# Minibinder design review: large ribosomal subunit protein uL23

The target is large ribosomal subunit protein uL23 from Candidatus Woesearchaeota archaeon.

Target sequence: MAATKRTEKGGEPPAKKEERVPIALDPYTIIKHPLSTEKGVRLMEAENKLLFVIDANATKRDVKTAIEKLYAAKVRNVNTFIQYGQKRAYVTFSAETPAINVATNLGLI

Starting binder sequence: SEEEYEARREEALDRAVDYVRRKAGERGVDTSSVSRATIKRIIRKQVGDADPEIIMKIVQEFLIDELIEKVRAVAEAQ

The predicted pose of the binder on its target:
């Protein structure tokens, strides 16, 4: 019983093992890492976009939600594709979220 | 509409097929033994759910080398 109350300690690990949210909804499972290739930097500067490696099962919607949650960002559009056996996301940020701000938070620059 | 969206995707994929053949030819890779349908299937698999207006950009910027290699491999297997 550990749950939300102090009185029920331990016991029903309710959530930790048996009732976990599907992995596709976990932002850290969806977004594997950003890409800081030369083309990625050009896209950031010219088009307000960043490139990410993502989970193979992630949809455009999963990626948008994950990015907005992880980086407090507003995403305008997401397109996905497969390259080098990896699913990648081509994320366009809204004007309110300059891609350079997200890149700075990620330590890419 | 969904029908219009899908029609635009198919047009973009057809343009991408032509682009792949042209770039392969520029590199000396003969793709004439591989059908358009086969090349289109290969491209469709890699561009996933990309919007029609971005498919050519993704192919040109990110996928062209790998696509030519995949088409070449099919040609050689035949």
């Amino acid at each position: 019983m550990a749950a939300t109350k102090r009185t029920e300690k331990g016991g029903e690990p309710p959530a930790k093992k048996e009732e976990r949210v599907p992995i596709a909804l976990d932002p850290y499972t969806i977004i594997k890492h950003p890409l800081s290739t030369e083309k990625g930097v050009r896209l950031m500067e010219a088009e307000n976009k960043l490139l990410f490696v993502i989970d193979a099962n992630a949809t455009k919607r999963d990626v948008k939600t994950a990015i907005e949650k992880l980086y407090a960002a507003k995403v305008r559009n997401v397109n996905t594709f497969i390259q080098y056996g990896q699913k990648r996301a081509y994320v366009t940020f809204s004007a309110e979220t300059p891609a350079i701000n997200v890149a700075t938070n990620l330590g890419l620059i | 509409s969904e029908e219009e969206y899908e029609a635009r995707r198919e047009e973009a994929l057809d343009r991408a097929v032509d682009y792949v053949r042209r770039k392969a030819g520029e590199r000396g890779v003969d793709t004439s033994s591989v059908s358009r349908a086969t090349i289109k299937r290969i491209i469709r698999k890699q561009v996933g759910d990309a919007d029609p207006e971005i498919i050519m950009k993704i192919v040109q910027e990110f996928l062209i080398d790998e696509l030519i290699e995949k088409v070449r491999a099919v040609a050689e297997a035949q």

All structures and binding outcomes here are computed predictions, not laboratory measurements.

## Helix 3 and the loop before it

Round 1 makes the edit E66R in the binder's third helix, where the glutamate hydrogen-bonds to the backbone of target Y84 and rests against that residue. The variant ranks far below the starting design, which remains the reference, the running best on which each edit is made. The model no longer places the binder with any confidence, so there are no new contacts to read. Reversing the charge and lengthening the side chain may each disturb the fit beside Y84.

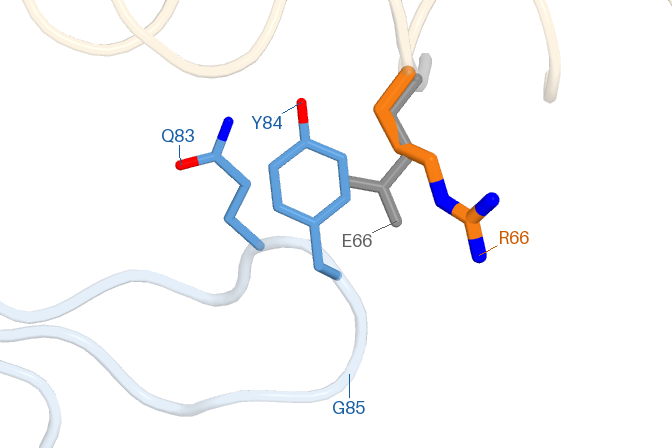
Binder edit E66R near target Q83, Y84 and G85, with the old side chain in gray, the new one in orange and target residues in blue. Dashes in these pictures mark polar contacts in a single prediction; only those that persist from model to model count as bonds in the text.

In round 2, I54M replaces a helix 3 isoleucine that lies against target N79 and Y90. The design ranks higher, and M54 is carried into the new reference. Methionine touches the same partners, while binder E61 loses its salt bridge to target R42. These contacts do not explain the gain, though a flexible, unbranched side chain may settle more comfortably against the target's strands.

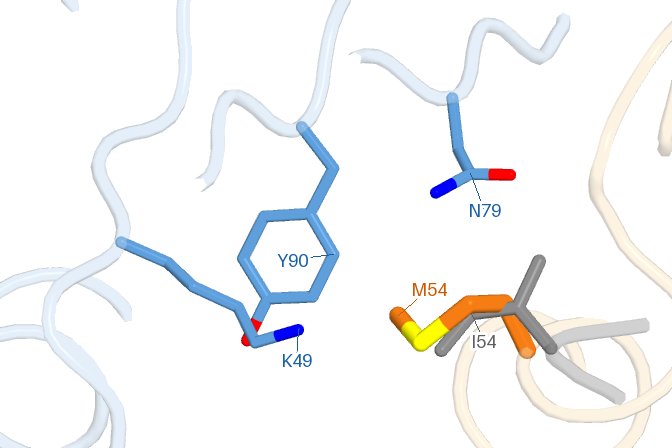
Binder edit I54M beside target K49, N79 and Y90.

Round 3 tries D51Y in the loop leading into helix 3. The aspartate forms a salt bridge with target K60, hydrogen-bonds to N77, and lies against N79, bonding to it through its own backbone. This variant scores below the reference. Tyrosine keeps the backbone bond and leans on K60 and N79, but the salt bridge and the N77 bond disappear, as does a bond from binder D49 to the backbone of target T80. Aromatic contact seems a poor substitute for a carboxylate in this polar spot.

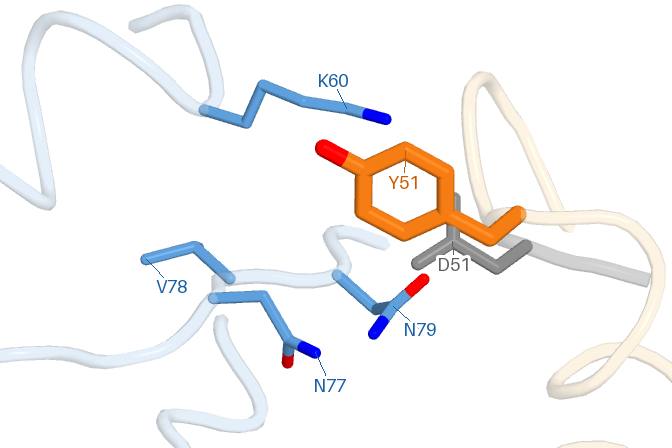
Binder edit D51Y with target K60, N77, V78 and N79.

Round 4 reverses a charge on helix 3 with K57E. The lysine pairs with target E47 and sits against target Y90. The result ranks higher and becomes the reference. Glutamate forms a salt bridge with target K49 and adds a hydrogen bond to Y90 while still resting against it. It also brings a like charge close to E47, but the new interactions apparently outweigh that repulsion.

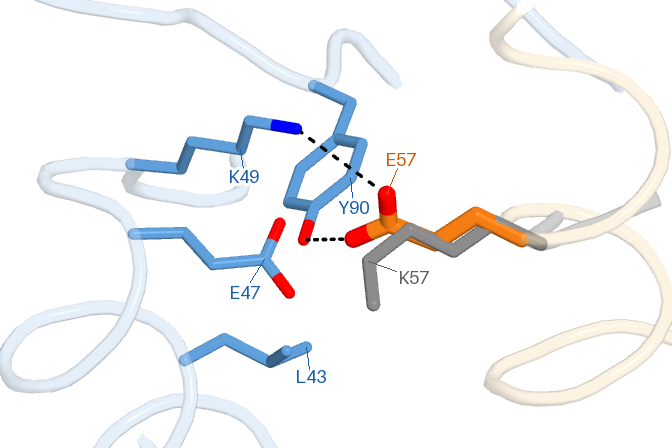
Binder edit K57E among target L43, E47, K49 and Y90.

## The end of helix 2 and the adjoining loop

Round 5 applies K45E to a helix 2 lysine that only grazes target I82. The design ranks about level with the reference, and the edit is not kept. Glutamate makes the same faint contact, which suggests that this position is too peripheral for its charge to matter.

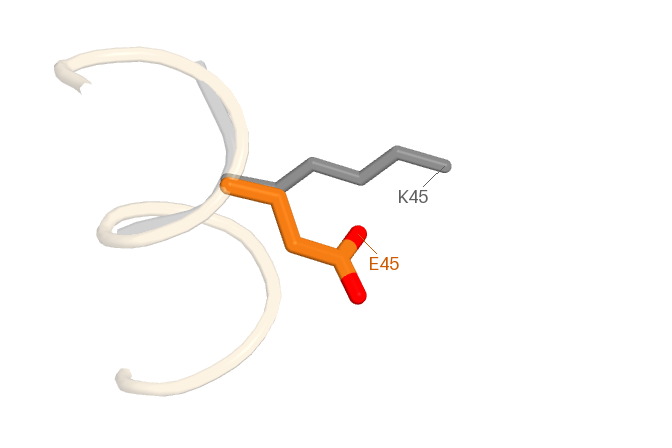
Binder edit K45E, with no target residue near enough to be drawn.

The edit in round 6 is A50R, at a loop alanine in slight contact with target N79 and T80. It scores far below the reference. Arginine finds no lasting partner, and its neighbours lose hydrogen bonds: binder D49 to target K60 and T80, and the backbone of binder D51 to target N79. The likely cause is a disturbed loop, since a long, positive side chain now sits between the aspartates that face K60.

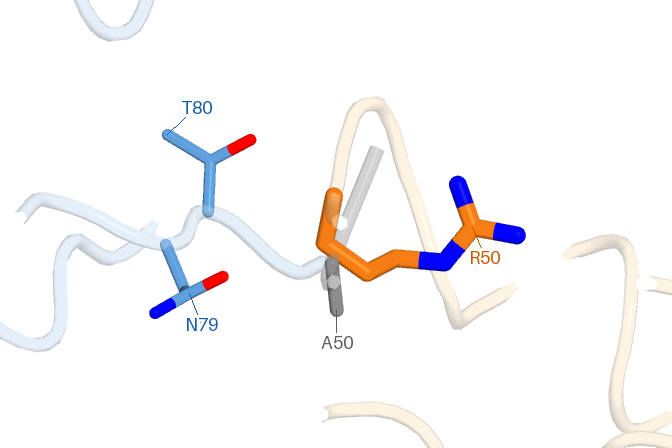
Binder edit A50R next to target N79 and T80.

## Contacts with target Y90 and K60

Round 7 tests E57R, replacing the glutamate that pairs with target K49, bonds to and rests against Y90, and lies near E47. The variant ranks lower. Arginine bridges to E47 and still hydrogen-bonds to Y90, and binder D49 gains contact with target T80, but the K49 bridge and the close fit against Y90 are gone. With both lysine and arginine below glutamate, target K49 appears to be a more useful partner than E47.

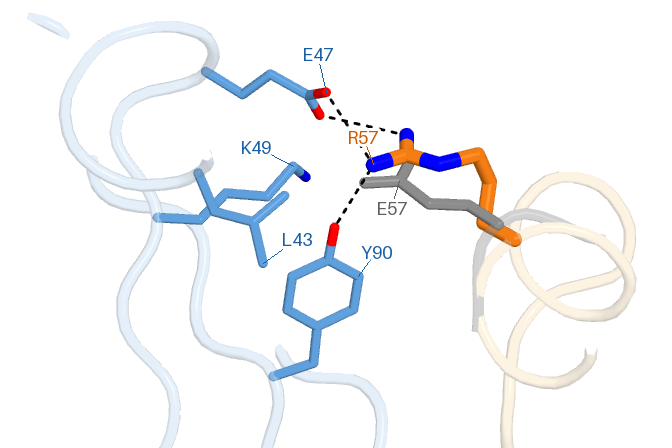
Binder edit E57R among target L43, E47, K49 and Y90.

In round 8, D51L swaps out the aspartate that engages target K60, N77 and N79. The design falls far below the reference. Only the backbone hydrogen bond to N79 survives. Leucine is close to aspartate in shape but cannot form its polar bonds, so this result, like the tyrosine one, points to the carboxylate as the important feature. Tyrosine may have cost less because it still lay against K60 and N79.

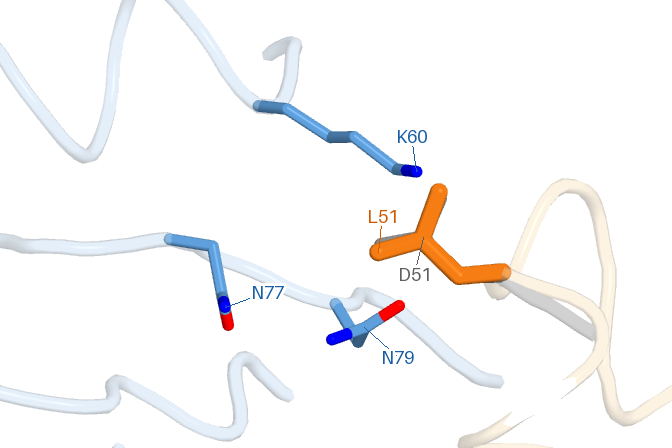
Binder edit D51L with target K60, N77 and N79.

Round 9 takes the loop's other aspartate with D49S. This residue lies against target K60, bonds to it through its own backbone, and hydrogen-bonds to both the side chain and backbone of T80. The ranking is essentially unchanged, so D49 stays. Serine keeps the backbone bond to K60 and a hydrogen bond to T80. In this version of the loop, a small polar residue seems to be enough.

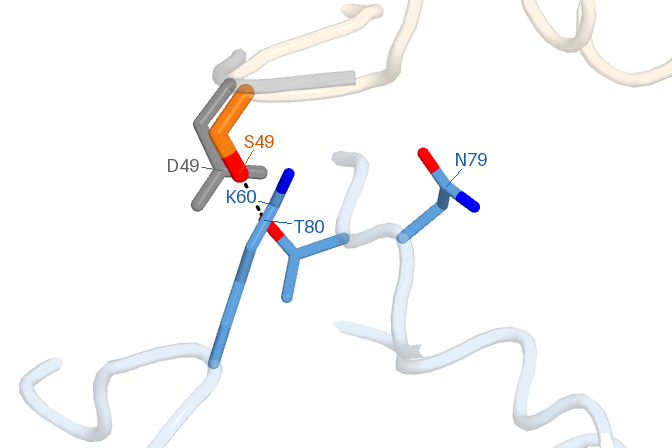
Binder edit D49S beside target K60, N79 and T80.

## The edge at target Y84

Round 10 makes the conservative edit E66Q, where the glutamate touches target Y84 and bonds to its backbone. The variant ranks far lower. Glutamine keeps both interactions and also lies against target Q83, so the contacts do not account for the drop. Arginine and glutamine both remove the negative charge, which suggests that the charge itself matters, although no salt bridge from E66 is seen.

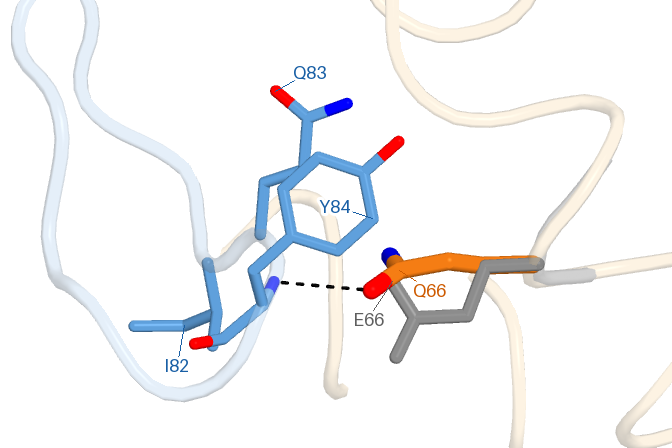
Binder edit E66Q near target I82, Q83 and Y84, with the old binder laid onto the new pose.

## The loop along target N79 to I82

Round 11 introduces A50P at the alanine that brushes target N79 and T80. It scores below the reference. Proline sits against N79, and binder D51 gains a hydrogen bond to that residue. However, D51 loses its salt bridge to target K60, and binder D49 loses its close contact with K60 and a hydrogen bond to T80. As with arginine, the cost appears in the neighbours, here perhaps because the rigid ring constrains the loop.

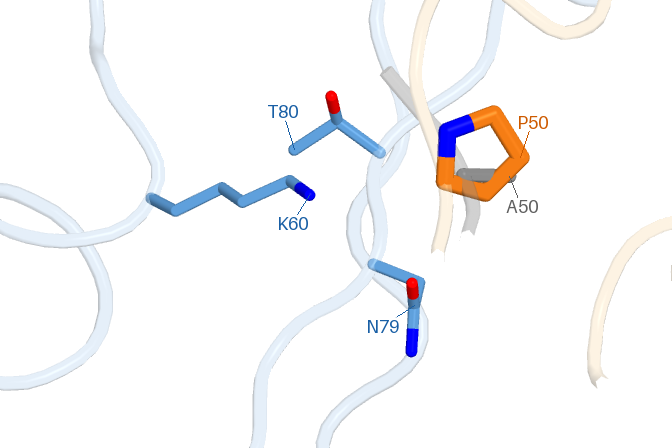
Binder edit A50P with target K60, N79 and T80, the old binder superimposed on the new pose.

In round 12, G48D adds a side chain to a loop glycine that has no persistent contact with the target. The design scores above the reference and takes its place. The aspartate hydrogen-bonds to target T80, lies along T80, F81 and I82, and forms a salt bridge with K87. Next door, binder D49 trades its backbone bond to target K60 for a salt bridge, and now bonds to T80 through its backbone, including a backbone-to-backbone link, instead of through its side chain. The gain probably reflects both the newly reached lysine and a better-seated loop.

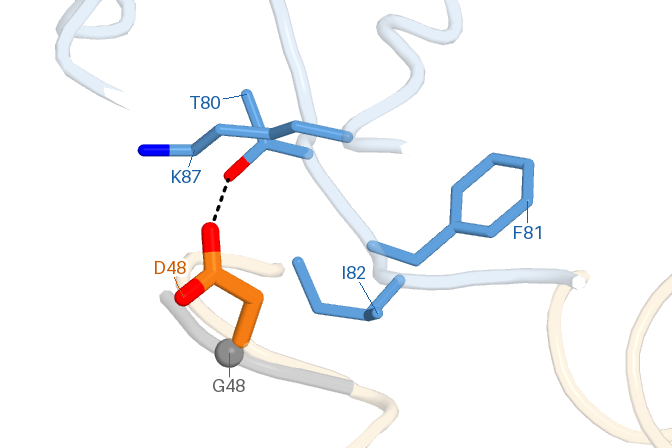
Binder edit G48D against target T80, F81, I82 and K87.

## Around target F81 and I82

Round 13 tries Q46L in helix 2. The glutamine hydrogen-bonds to the backbone of target I82 through both its side chain and its own backbone. The variant ranks about the same and is not adopted. Leucine preserves the backbone-to-backbone bond and nestles against I82. Nonpolar contact may compensate for the lost side-chain bond, or the backbone link may simply be what counts.

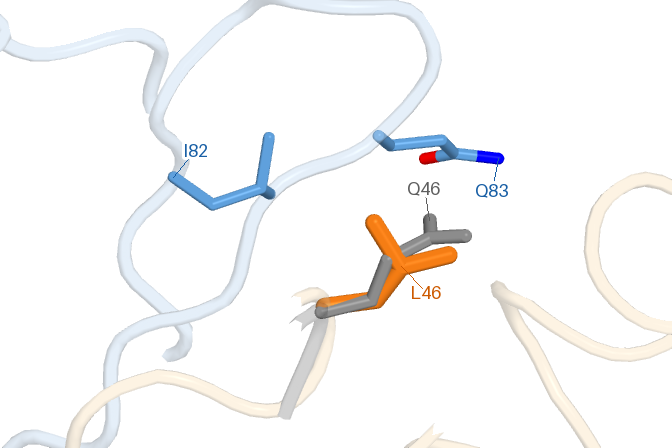
Binder edit Q46L beside target I82 and Q83.

Round 14 makes the edit I58E, at a helix 3 isoleucine resting against target F81. The design ranks far below the reference. Glutamate still touches F81, but the loop shifts: binder D49 loses its K60 salt bridge and its backbone-to-backbone bond with T80, and binder A50 leaves N79. A backbone bond from D49 to K60, contact between binder D51 and N79, and the bridge from binder E61 to target R42 all return without making up the loss. Pressing a charge against an aromatic ring, away from water, is the probable penalty.

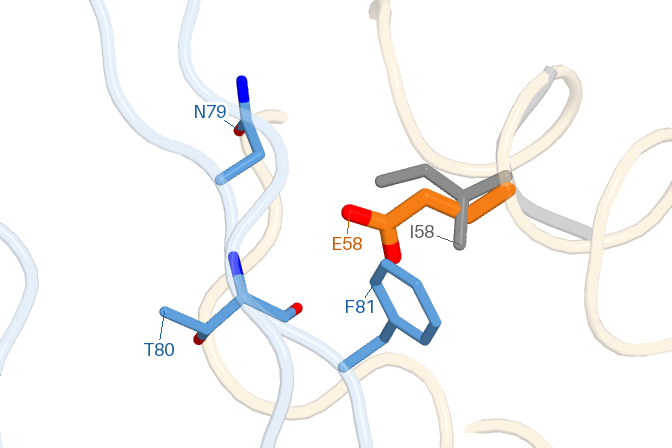
Binder edit I58E with target N79, T80 and F81, the old binder laid onto the new pose.

In round 15, K45R replaces the lysine at the fringe of target I82. It scores on a par with the reference, which stands. Arginine is just as marginal a contact, and although binder I58 now also reaches target Y90, that brings no evident benefit.

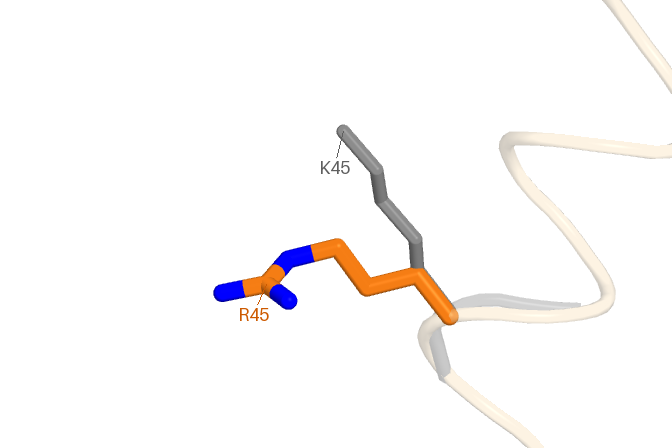
Binder edit K45R, with no target residue within drawing range.

Round 16 trims a helix 2 side chain with V47A, where the valine lightly touches target T80 and F81. The ranking hardly moves, and valine is retained. Alanine makes the same slight contacts. Elsewhere, binder D49 regains its backbone bond to target K60, I58 reaches Y90, and A50 loses contact with N79. The valine's extra bulk seems to add little to the interface.

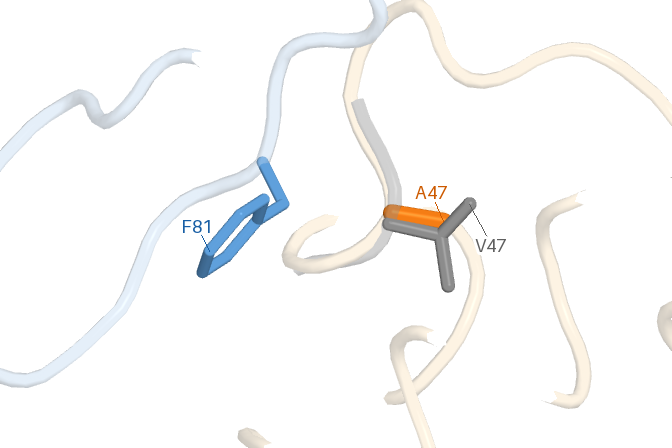
Binder edit V47A near target F81.

Round 17 tests K45L on the lysine that skims target I82. The variant ranks level with the reference and is not kept. Leucine gets no real purchase on I82 either. Acidic, basic and nonpolar residues all fare alike here, as expected of a position largely outside the interface.

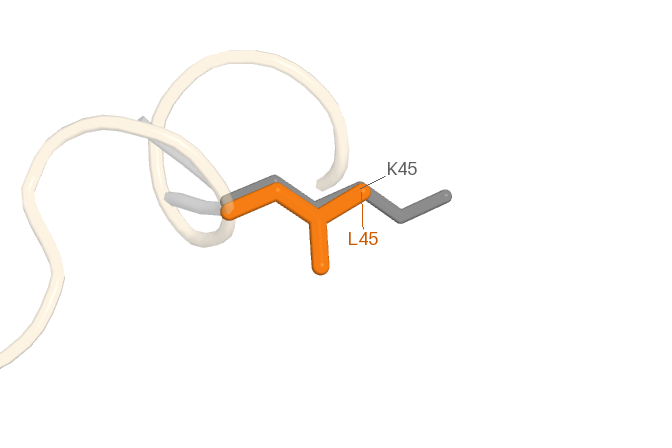
Binder edit K45L, with no target residue close enough to appear.

## The resulting design

The best design is the reference set in round 12, carrying G48D+I54M+K57E. It ranks far above the starting binder, and its interface is predicted with confidence.

Final binder sequence: SEEEYEARREEALDRAVDYVRRKAGERGVDTSSVSRATIKRIIRKQVDDADPEMIMEIVQEFLIDELIEKVRAVAEAQ

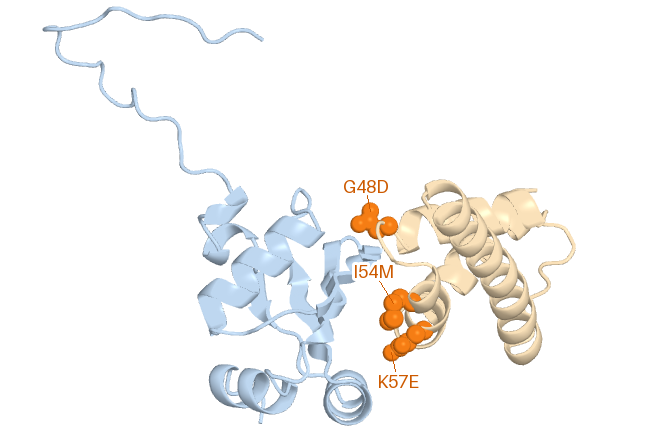
The whole final complex, with the target in pale blue, the binder in pale orange and the side chains that differ from the start as orange spheres.

## What this target wants from a binder

The predictions favor acidic side chains facing the target's lysines: binder D48 toward K87, D51 toward K60 and N77, and E57 toward K49 and Y90, even with target E47 nearby. They also strongly favor glutamate at binder position 66 beside target Y84, though the reason is less clear.

Between these polar sites, the favored surface is nonpolar, with binder M54 against target N79 and Y90, and I58 against F81. Binder F62 covers target L43, L51, F81 and Y90, and L63 meets F81 and Q83. Neither was edited, so their importance rests on the modelled structure alone.

Backbone hydrogen bonds from binder Q46, D49 and D51 to target I82, T80 and N79 hold the binder along the target's strand, and alanine at position 50 appears to preserve that arrangement. Binder position 45 tolerates varied chemistry, while 46 accepts leucine and 47 alanine. Serine is tolerated at 49, but was tested only before G48D gave that aspartate a salt bridge.

The changes to avoid, according to the predictions, are arginine or proline at binder position 50, loss of the carboxylate at 51 or 66, a positive charge at 57, and an acidic residue at 58.